Mutating a Nanobody Against UPF0235 Protein EXQ93_01820

The target is UPF0235 protein EXQ93_01820 from an Alphaproteobacteria bacterium.

Target sequence: MPSGPCTATKDGVLIGFHLQPRASKPGPGPIATDSSGHGVLKARVPAPPTDGRANAALCEMIAKQLGVPKTQVRIERGETSRHKTVLVEGDLLGRCEAWLRDLAG

Starting nanobody, numbered sequentially along the chain: QVQLQESGGGLVQAGGSLRLSCTASGRTSSIVIMGWFRQAPGKEREFVATVVWVIDYTDYADSVKGRFTISRDNAKNTVYLQMNSLKPEDTAVYYCAADTEVDSTRRTDYKYWGQGTQVTVSS

Here is the predicted structure of the unmutated complex.
């Protein structure tokens, strides 16, 4: 079975996202899979995926949810794509997985 | 595109055990959640247990906690429901369900459903 949305690395935790742009009600969820069967988290954002506002909104949501400074959260891949990978610095895999469990519940 | 097949139902005395199986076939790589619901005569279908396939998360109805255990075999695309300490109140048709997205485990509108398997617990 493919892994979930979160992957630990030496630099932090990578989280796979699929953005739903221009949403009137921003927020995370649901959990789904990408075309390769890997887990991703869908995220509703208020701006198009090519817009820095969407990236900023996504990183701010993650920082707030995980209780970390925004400076520890950045786009690793997919700066202008709806398919984004976010890096959260720190040893936070357990916290990220707890967040995913709350979203599923 | 996904078919679910339940097995393992039957008649058992109160206090006994049964193990239900549900095997998924077809486009199974998109499945993120599988679980069990049940429906007794004259009652609405109710949540029993689920496992979220892509993360390590299970959920159980309060009425079965401590007695039922859901588990999975990823190689066989199968989930199991081990039912111990069965009571007459557990008598129902048990349905396997699955979905390609999850934002709540206890919803009743899963995308795919099996045909059901009867469990009867005699007193």

All structures and binding effects described here are computed predictions, not measurements.

The Val52Leu substitution is predicted to reduce affinity relative to the baseline, the best design so far, which is initially the starting nanobody. Val52, in CDR2, only grazes the target's Ala104, and with leucine no reliable binding pose emerges. The longer side chain may fit poorly here, and it is not kept.

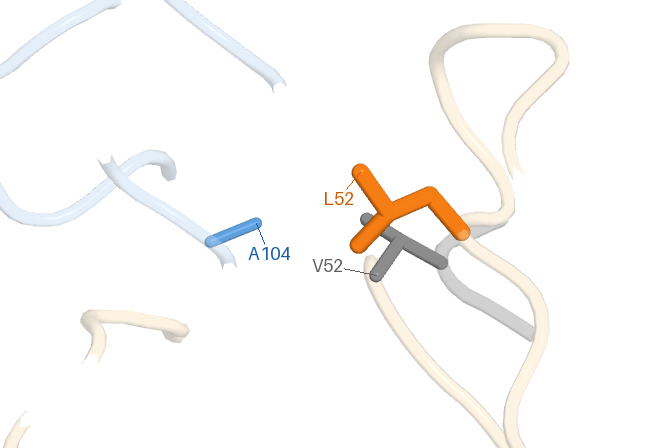
Val52Leu beside target Ala104, with the old side chain gray, the new one orange and the target residue blue. These views use one predicted model apiece and draw its polar contacts as dashes; the text counts only contacts that most of the models share.

Introducing Val54Ile into CDR2 leaves predicted affinity about unchanged. Isoleucine preserves the backbone hydrogen bond to target Gly4 and adds packing against target Pro2 and Ile31. There seems to be room for an extra methyl group, but the added contacts bring no clear benefit, so valine stays.

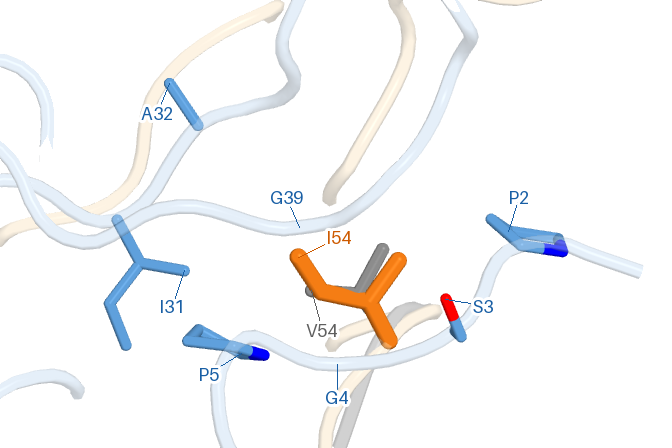
Val54Ile among target residues including Pro2, Gly4 and Ile31.

Thr105Gly, in CDR3, is computed to be roughly equivalent to the baseline. Threonine's backbone hydrogen bond to target Ala104 gives way to glancing contact with target Ala104 and Gly105, and the binder's framework Asn74 loses its packing on target Met1. These interactions appear dispensable, but the baseline stands.

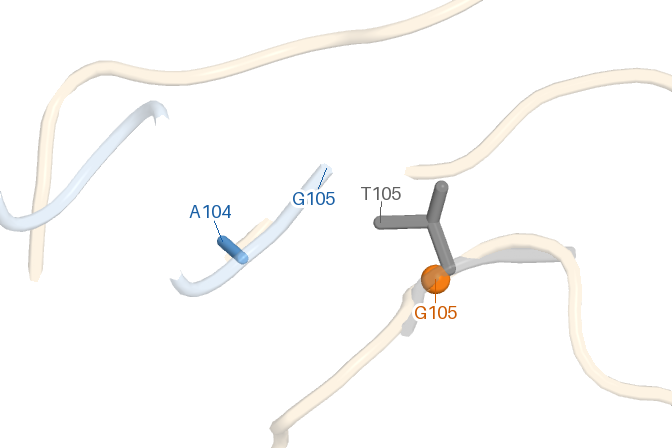
Thr105Gly beside target Ala104 and Gly105.

Ile31Gln, when placed in the baseline, shifts modelled binding very unfavorably. The binder's Ile31, in CDR1, has no stable contact with the target, yet the variant cannot be docked with confidence. Direct contacts do not explain this; perhaps the hydrophobic side chain supports the shape of its own loop. Isoleucine is retained.

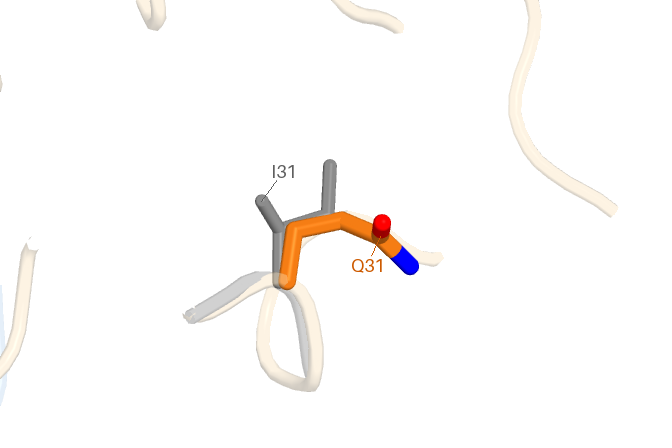
Ile31Gln overlaid on the baseline pose, with no target residue near enough to draw.

In the calculations, Ser29Arg/Val32Phe is predicted to weaken binding greatly. In the baseline's CDR1, Ser29 brushes target Thr33 and Gly37, while Val32 rests against target Ala32. The variant has no dependable pose and is dropped. Either bulky replacement could crowd this target strand, but their effects cannot be separated.

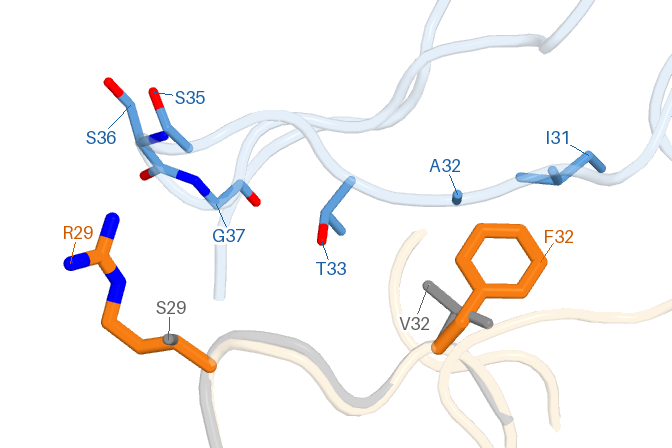
Ser29Arg/Val32Phe overlaid on the baseline pose near target Ala32, Thr33 and Gly37.

The Glu101Val/Asp103Arg variant is predicted to bind less avidly than the baseline. Both original CDR3 residues lie against target Pro30, and Glu101 forms a salt bridge with target Lys42. Removing two negative charges and adding a positive one plausibly suits the neighborhood of that lysine poorly, although the variant's placement is uncertain. Neither mutation is kept.

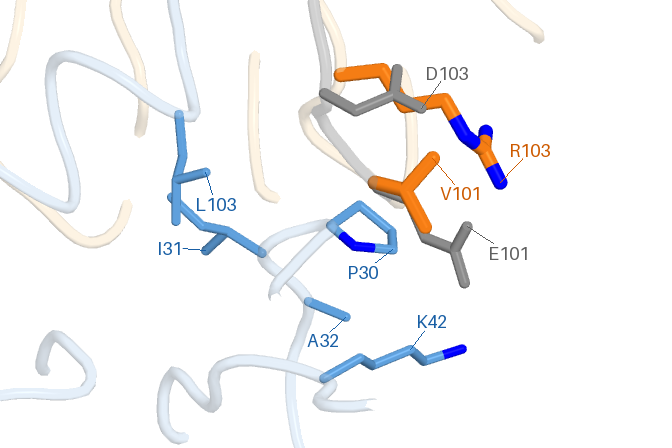
Glu101Val/Asp103Arg with target residues including Pro30 and Lys42.

The Ile55Phe substitution reduces predicted affinity for the target. Ile55, in CDR2, nestles against Leu100 and Arg101 of a target helix, whereas the phenylalanine variant finds no convincing pose. Both side chains are hydrophobic, so the difficulty probably lies in the size and shape of the ring. Isoleucine stays.

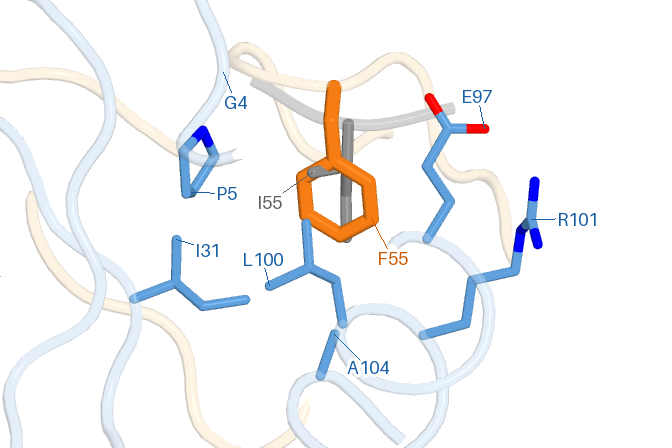
Ile55Phe among target residues including Leu100, Arg101 and Ala104.

Introducing Val52Thr/Tyr57Asn into CDR2 sharply decreases computed affinity. Tyr57 spreads across target Arg101, Ala104 and Gly105, and Val52 sits at the fringe of that alanine. With the two polar replacements, the complex is no longer well defined. Loss of nonpolar surface is a reasonable explanation, though neither mutation can be blamed alone, and both are discarded.

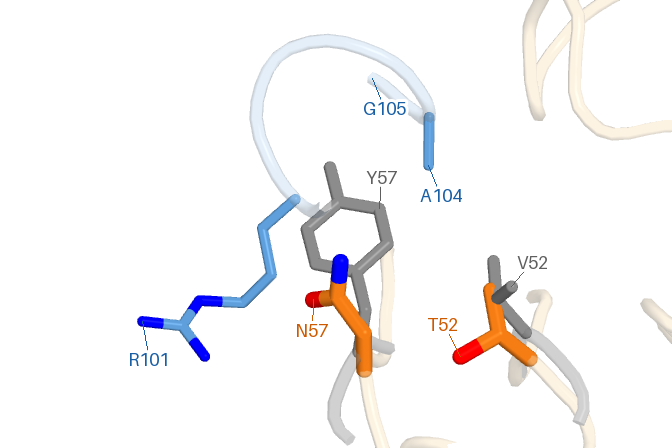
Val52Thr/Tyr57Asn overlaid on the baseline pose beside target Arg101, Ala104 and Gly105.

Against the baseline, Asp103Gly/Thr105Pro is predicted to be much weaker. The original CDR3 residues supply packing on target Pro30 and a backbone hydrogen bond to target Ala104, respectively; the variant's contacts cannot be assigned reliably. Glycine loosens a backbone, while proline restricts it and lacks an amide hydrogen, so together they may distort the loop. The baseline is unchanged.

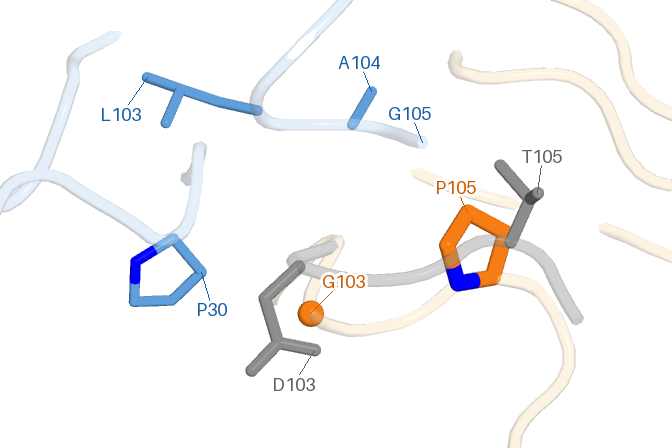
Asp103Gly/Thr105Pro with target Pro30, Leu103, Ala104 and Gly105.

Placing Ser30Asn/Val32Glu in the baseline produces a large unfavorable shift in modelled binding. In CDR1, Ser30 lightly touches target Thr33 and Val32 meets target Ala32, but the variant lacks a trustworthy pose. A carboxylate would be a poor partner for alanine's methyl group, although the asparagine may also contribute. The pair is set aside.

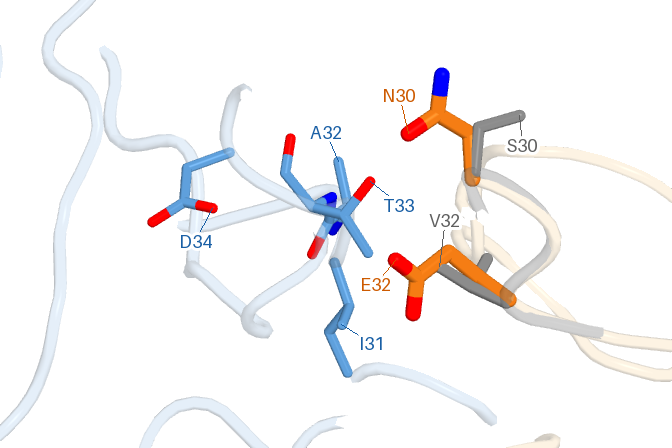
Ser30Asn/Val32Glu overlaid on the baseline pose along target Ile31, Ala32, Thr33 and Asp34.

The calculations predict that Val32Ile/Ile55Leu greatly weakens binding. Val32 normally contacts target Ala32, and Ile55 contacts target Leu100 and Arg101. Although both mutations are conservative, no clear binding arrangement survives. At least one of these sites seems to demand a particular shape as well as hydrophobicity, and both original residues remain.

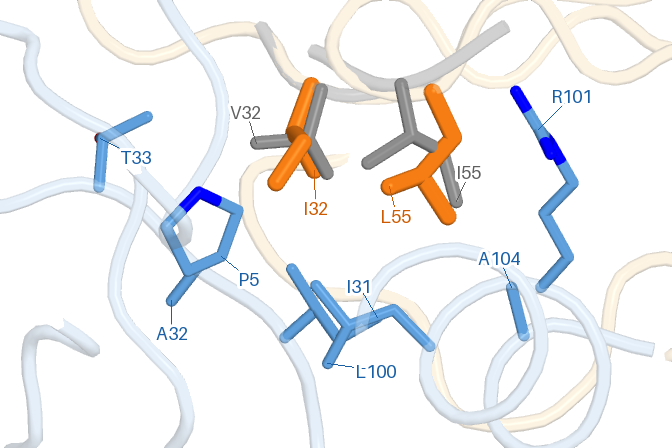
Val32Ile/Ile55Leu with target residues including Ala32, Leu100 and Arg101.

The Tyr57Leu/Val102Leu variant is expected to bind less avidly than the baseline. In CDR3, Leu102 preserves valine's backbone hydrogen bond to target Ile31 and its packing on target Ile31 and Ala104. In CDR2, Leu57 still reaches target Arg101 but loses tyrosine's contacts with Ala104 and Gly105. That smaller footprint may contribute to the decline, and neither mutation is carried forward.

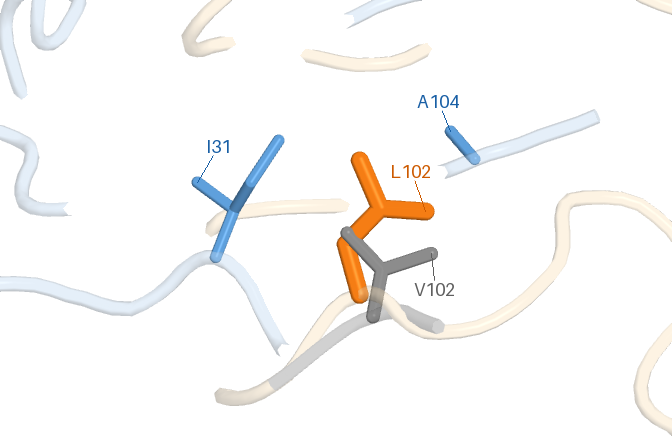
The Val102Leu mutation of the pair, beside target Ile31 and Ala104.

The Val102Leu substitution alone greatly reduces predicted affinity. Where valine spans target Ile31 and Ala104, leucine now yields no reliable pose, suggesting limited room between strand and helix. The preceding loss therefore cannot simply be assigned to Tyr57Leu, and the contacts do not explain why the single mutation fares worse than the pair. Valine is retained.

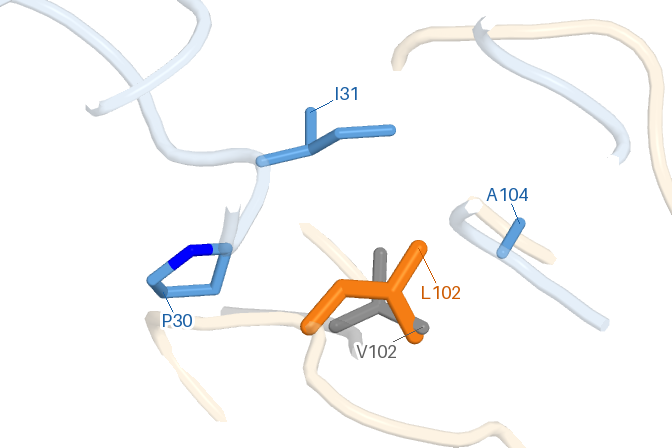
Val102Leu with target Pro30, Ile31 and Ala104.

Introducing Ser104Asn into CDR3 increases predicted affinity. Serine only skims target Ala104 and Gly105, whereas Asn104 makes a backbone-to-backbone hydrogen bond with that alanine at the end of the helix. Since the bond uses main-chain atoms, the new side chain probably acts indirectly, by favoring a suitable loop conformation. This variant becomes the baseline.

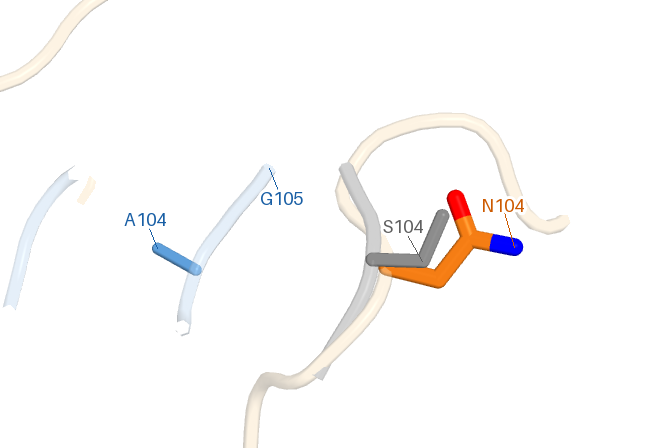
Ser104Asn beside target Ala104 and Gly105.

Compared with this new baseline, Asp103Asn is computed to bind more strongly. The CDR3 residue lies against target Pro30 both before and after, and elsewhere the binder's Val54 gains contact with target Gly39. Asparagine keeps aspartate's approximate shape without its charge, which may make it less costly to shield from water beside a nonpolar proline. The mutation joins Ser104Asn in the baseline.

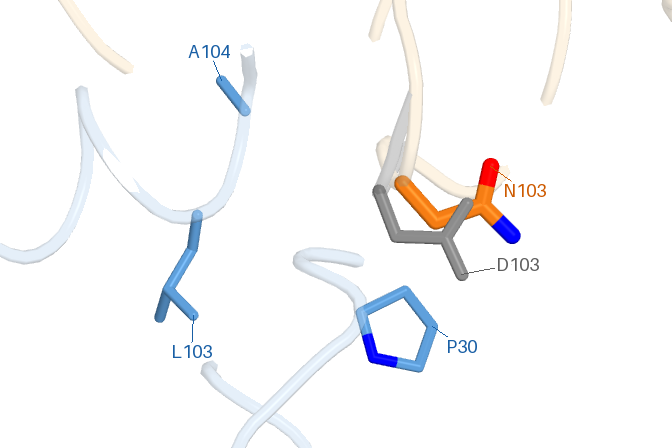
Asp103Asn with target Pro30, Leu103 and Ala104.

Val54Ile/Glu101Val, when placed in the baseline, shifts predicted binding unfavorably. Val101 still touches target Pro30 but cannot form the salt bridge to Lys42. Binder residue 54 trades target Gly39 for Ile31, which the binder's Ile55 now also contacts, while Val32 loses target Ala32. Because Val54Ile alone is predicted to be about neutral in the starting design, the missing salt bridge is the likelier cause. Neither mutation is adopted.

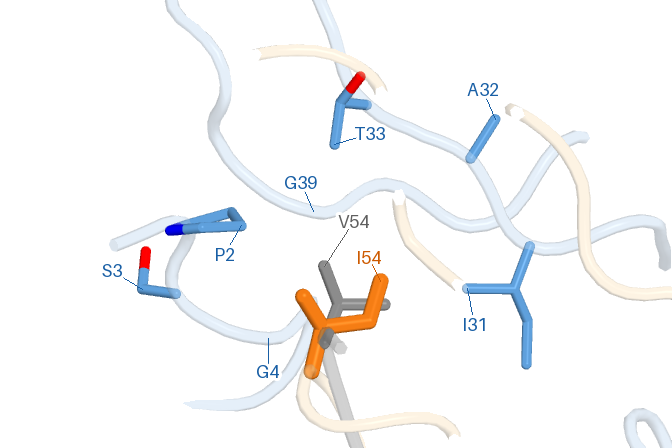
The Val54Ile mutation of the pair, among target residues including Gly4, Ile31 and Gly39.

In the calculations, Val102Ala is predicted to leave binding essentially unchanged. Alanine keeps the backbone hydrogen bond to target Ile31 and gives up packing on target Ala104, while the binder's Val54 picks up target Pro2. Taken with the leucine results, this suggests that the position tolerates shrinking better than growing. With no clear gain, valine stays.

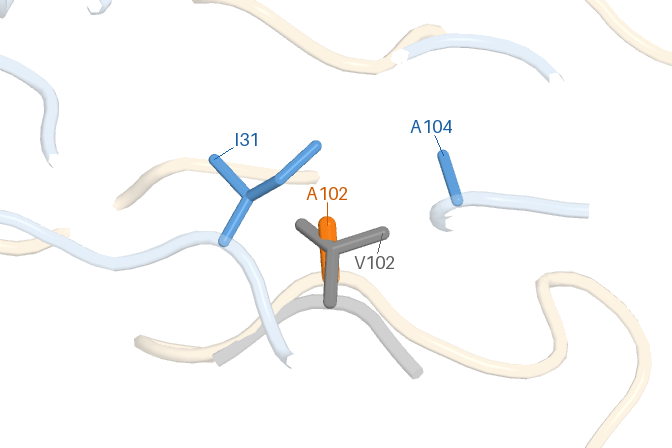
Val102Ala beside target Ile31 and Ala104.

The Ser30His/Trp53Leu variant is expected to bind more avidly than the baseline. In CDR1, serine's marginal contact with target Thr33 is replaced by histidine's hydrogen bonds to Thr33 and the backbone of Asp34, along with packing on Ser35. In CDR2, Trp53 has no persistent target contact and Leu53 just reaches target Pro2, which the binder's Asn74 now also contacts. Histidine's longer reach and polar ring seem well suited to this polar stretch, but neither mutation is tested alone, so the credit belongs to the pair. Both are kept.

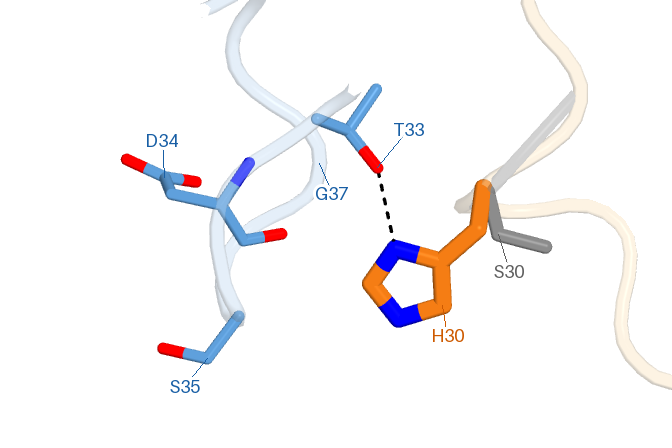
The Ser30His mutation of the pair, with target Thr33, Asp34, Ser35 and Gly37.

The best design overall is Ser30His/Trp53Leu/Asp103Asn/Ser104Asn. It is predicted to bind far better than the starting nanobody, and its interface is modelled with confidence.

Final sequence: QVQLQESGGGLVQAGGSLRLSCTASGRTSHIVIMGWFRQAPGKEREFVATVVLVIDYTDYADSVKGRFTISRDNAKNTVYLQMNSLKPEDTAVYYCAADTEVNNTRRTDYKYWGQGTQVTVSS

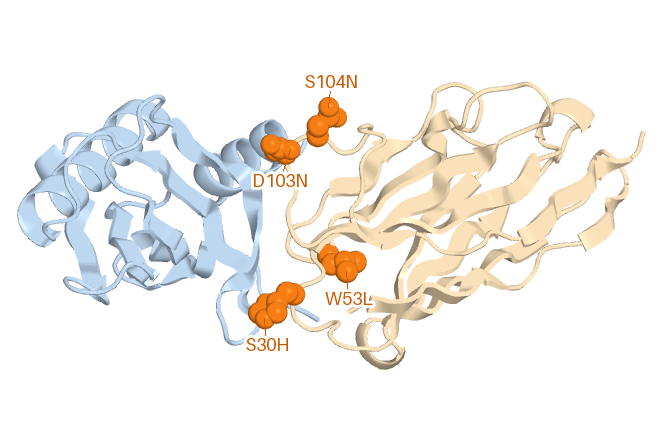
The whole final complex, with the target pale blue, the binder pale orange and the side chains that differ from the start as orange spheres.

The predictions favor a binder that engages both the target's strand from Pro30 to Asp34 and its helix from Leu100 to Ala104. Along the strand, they favor His30 for hydrogen bonding, accompanied by Leu53 in CDR2, and a compact, nonpolar Val32. In CDR3 they favor an acidic Glu101 opposite target Lys42, valine or alanine at 102 with its backbone bonded to target Ile31, and a neutral Asn103 against target Pro30. On the helix, the preferred binder residues are a branched Ile55, a broad aromatic Tyr57, and Asn104 with its backbone bond to target Ala104. Binder position 54, whose backbone bonds to target Gly4, accepts valine or isoleucine.

The predictions disfavor leucine at binder positions 52 and 102, phenylalanine at 55, and glutamine in place of the binder's Ile31. Paired mutations also warn, less specifically, against enlarging or charging Val32, removing the charge of Glu101, replacing Tyr57, and combining glycine at 103 with proline at 105. Overall, they favor preserving the shapes of the hydrophobic residues that already meet the target while refining the polar contacts around them.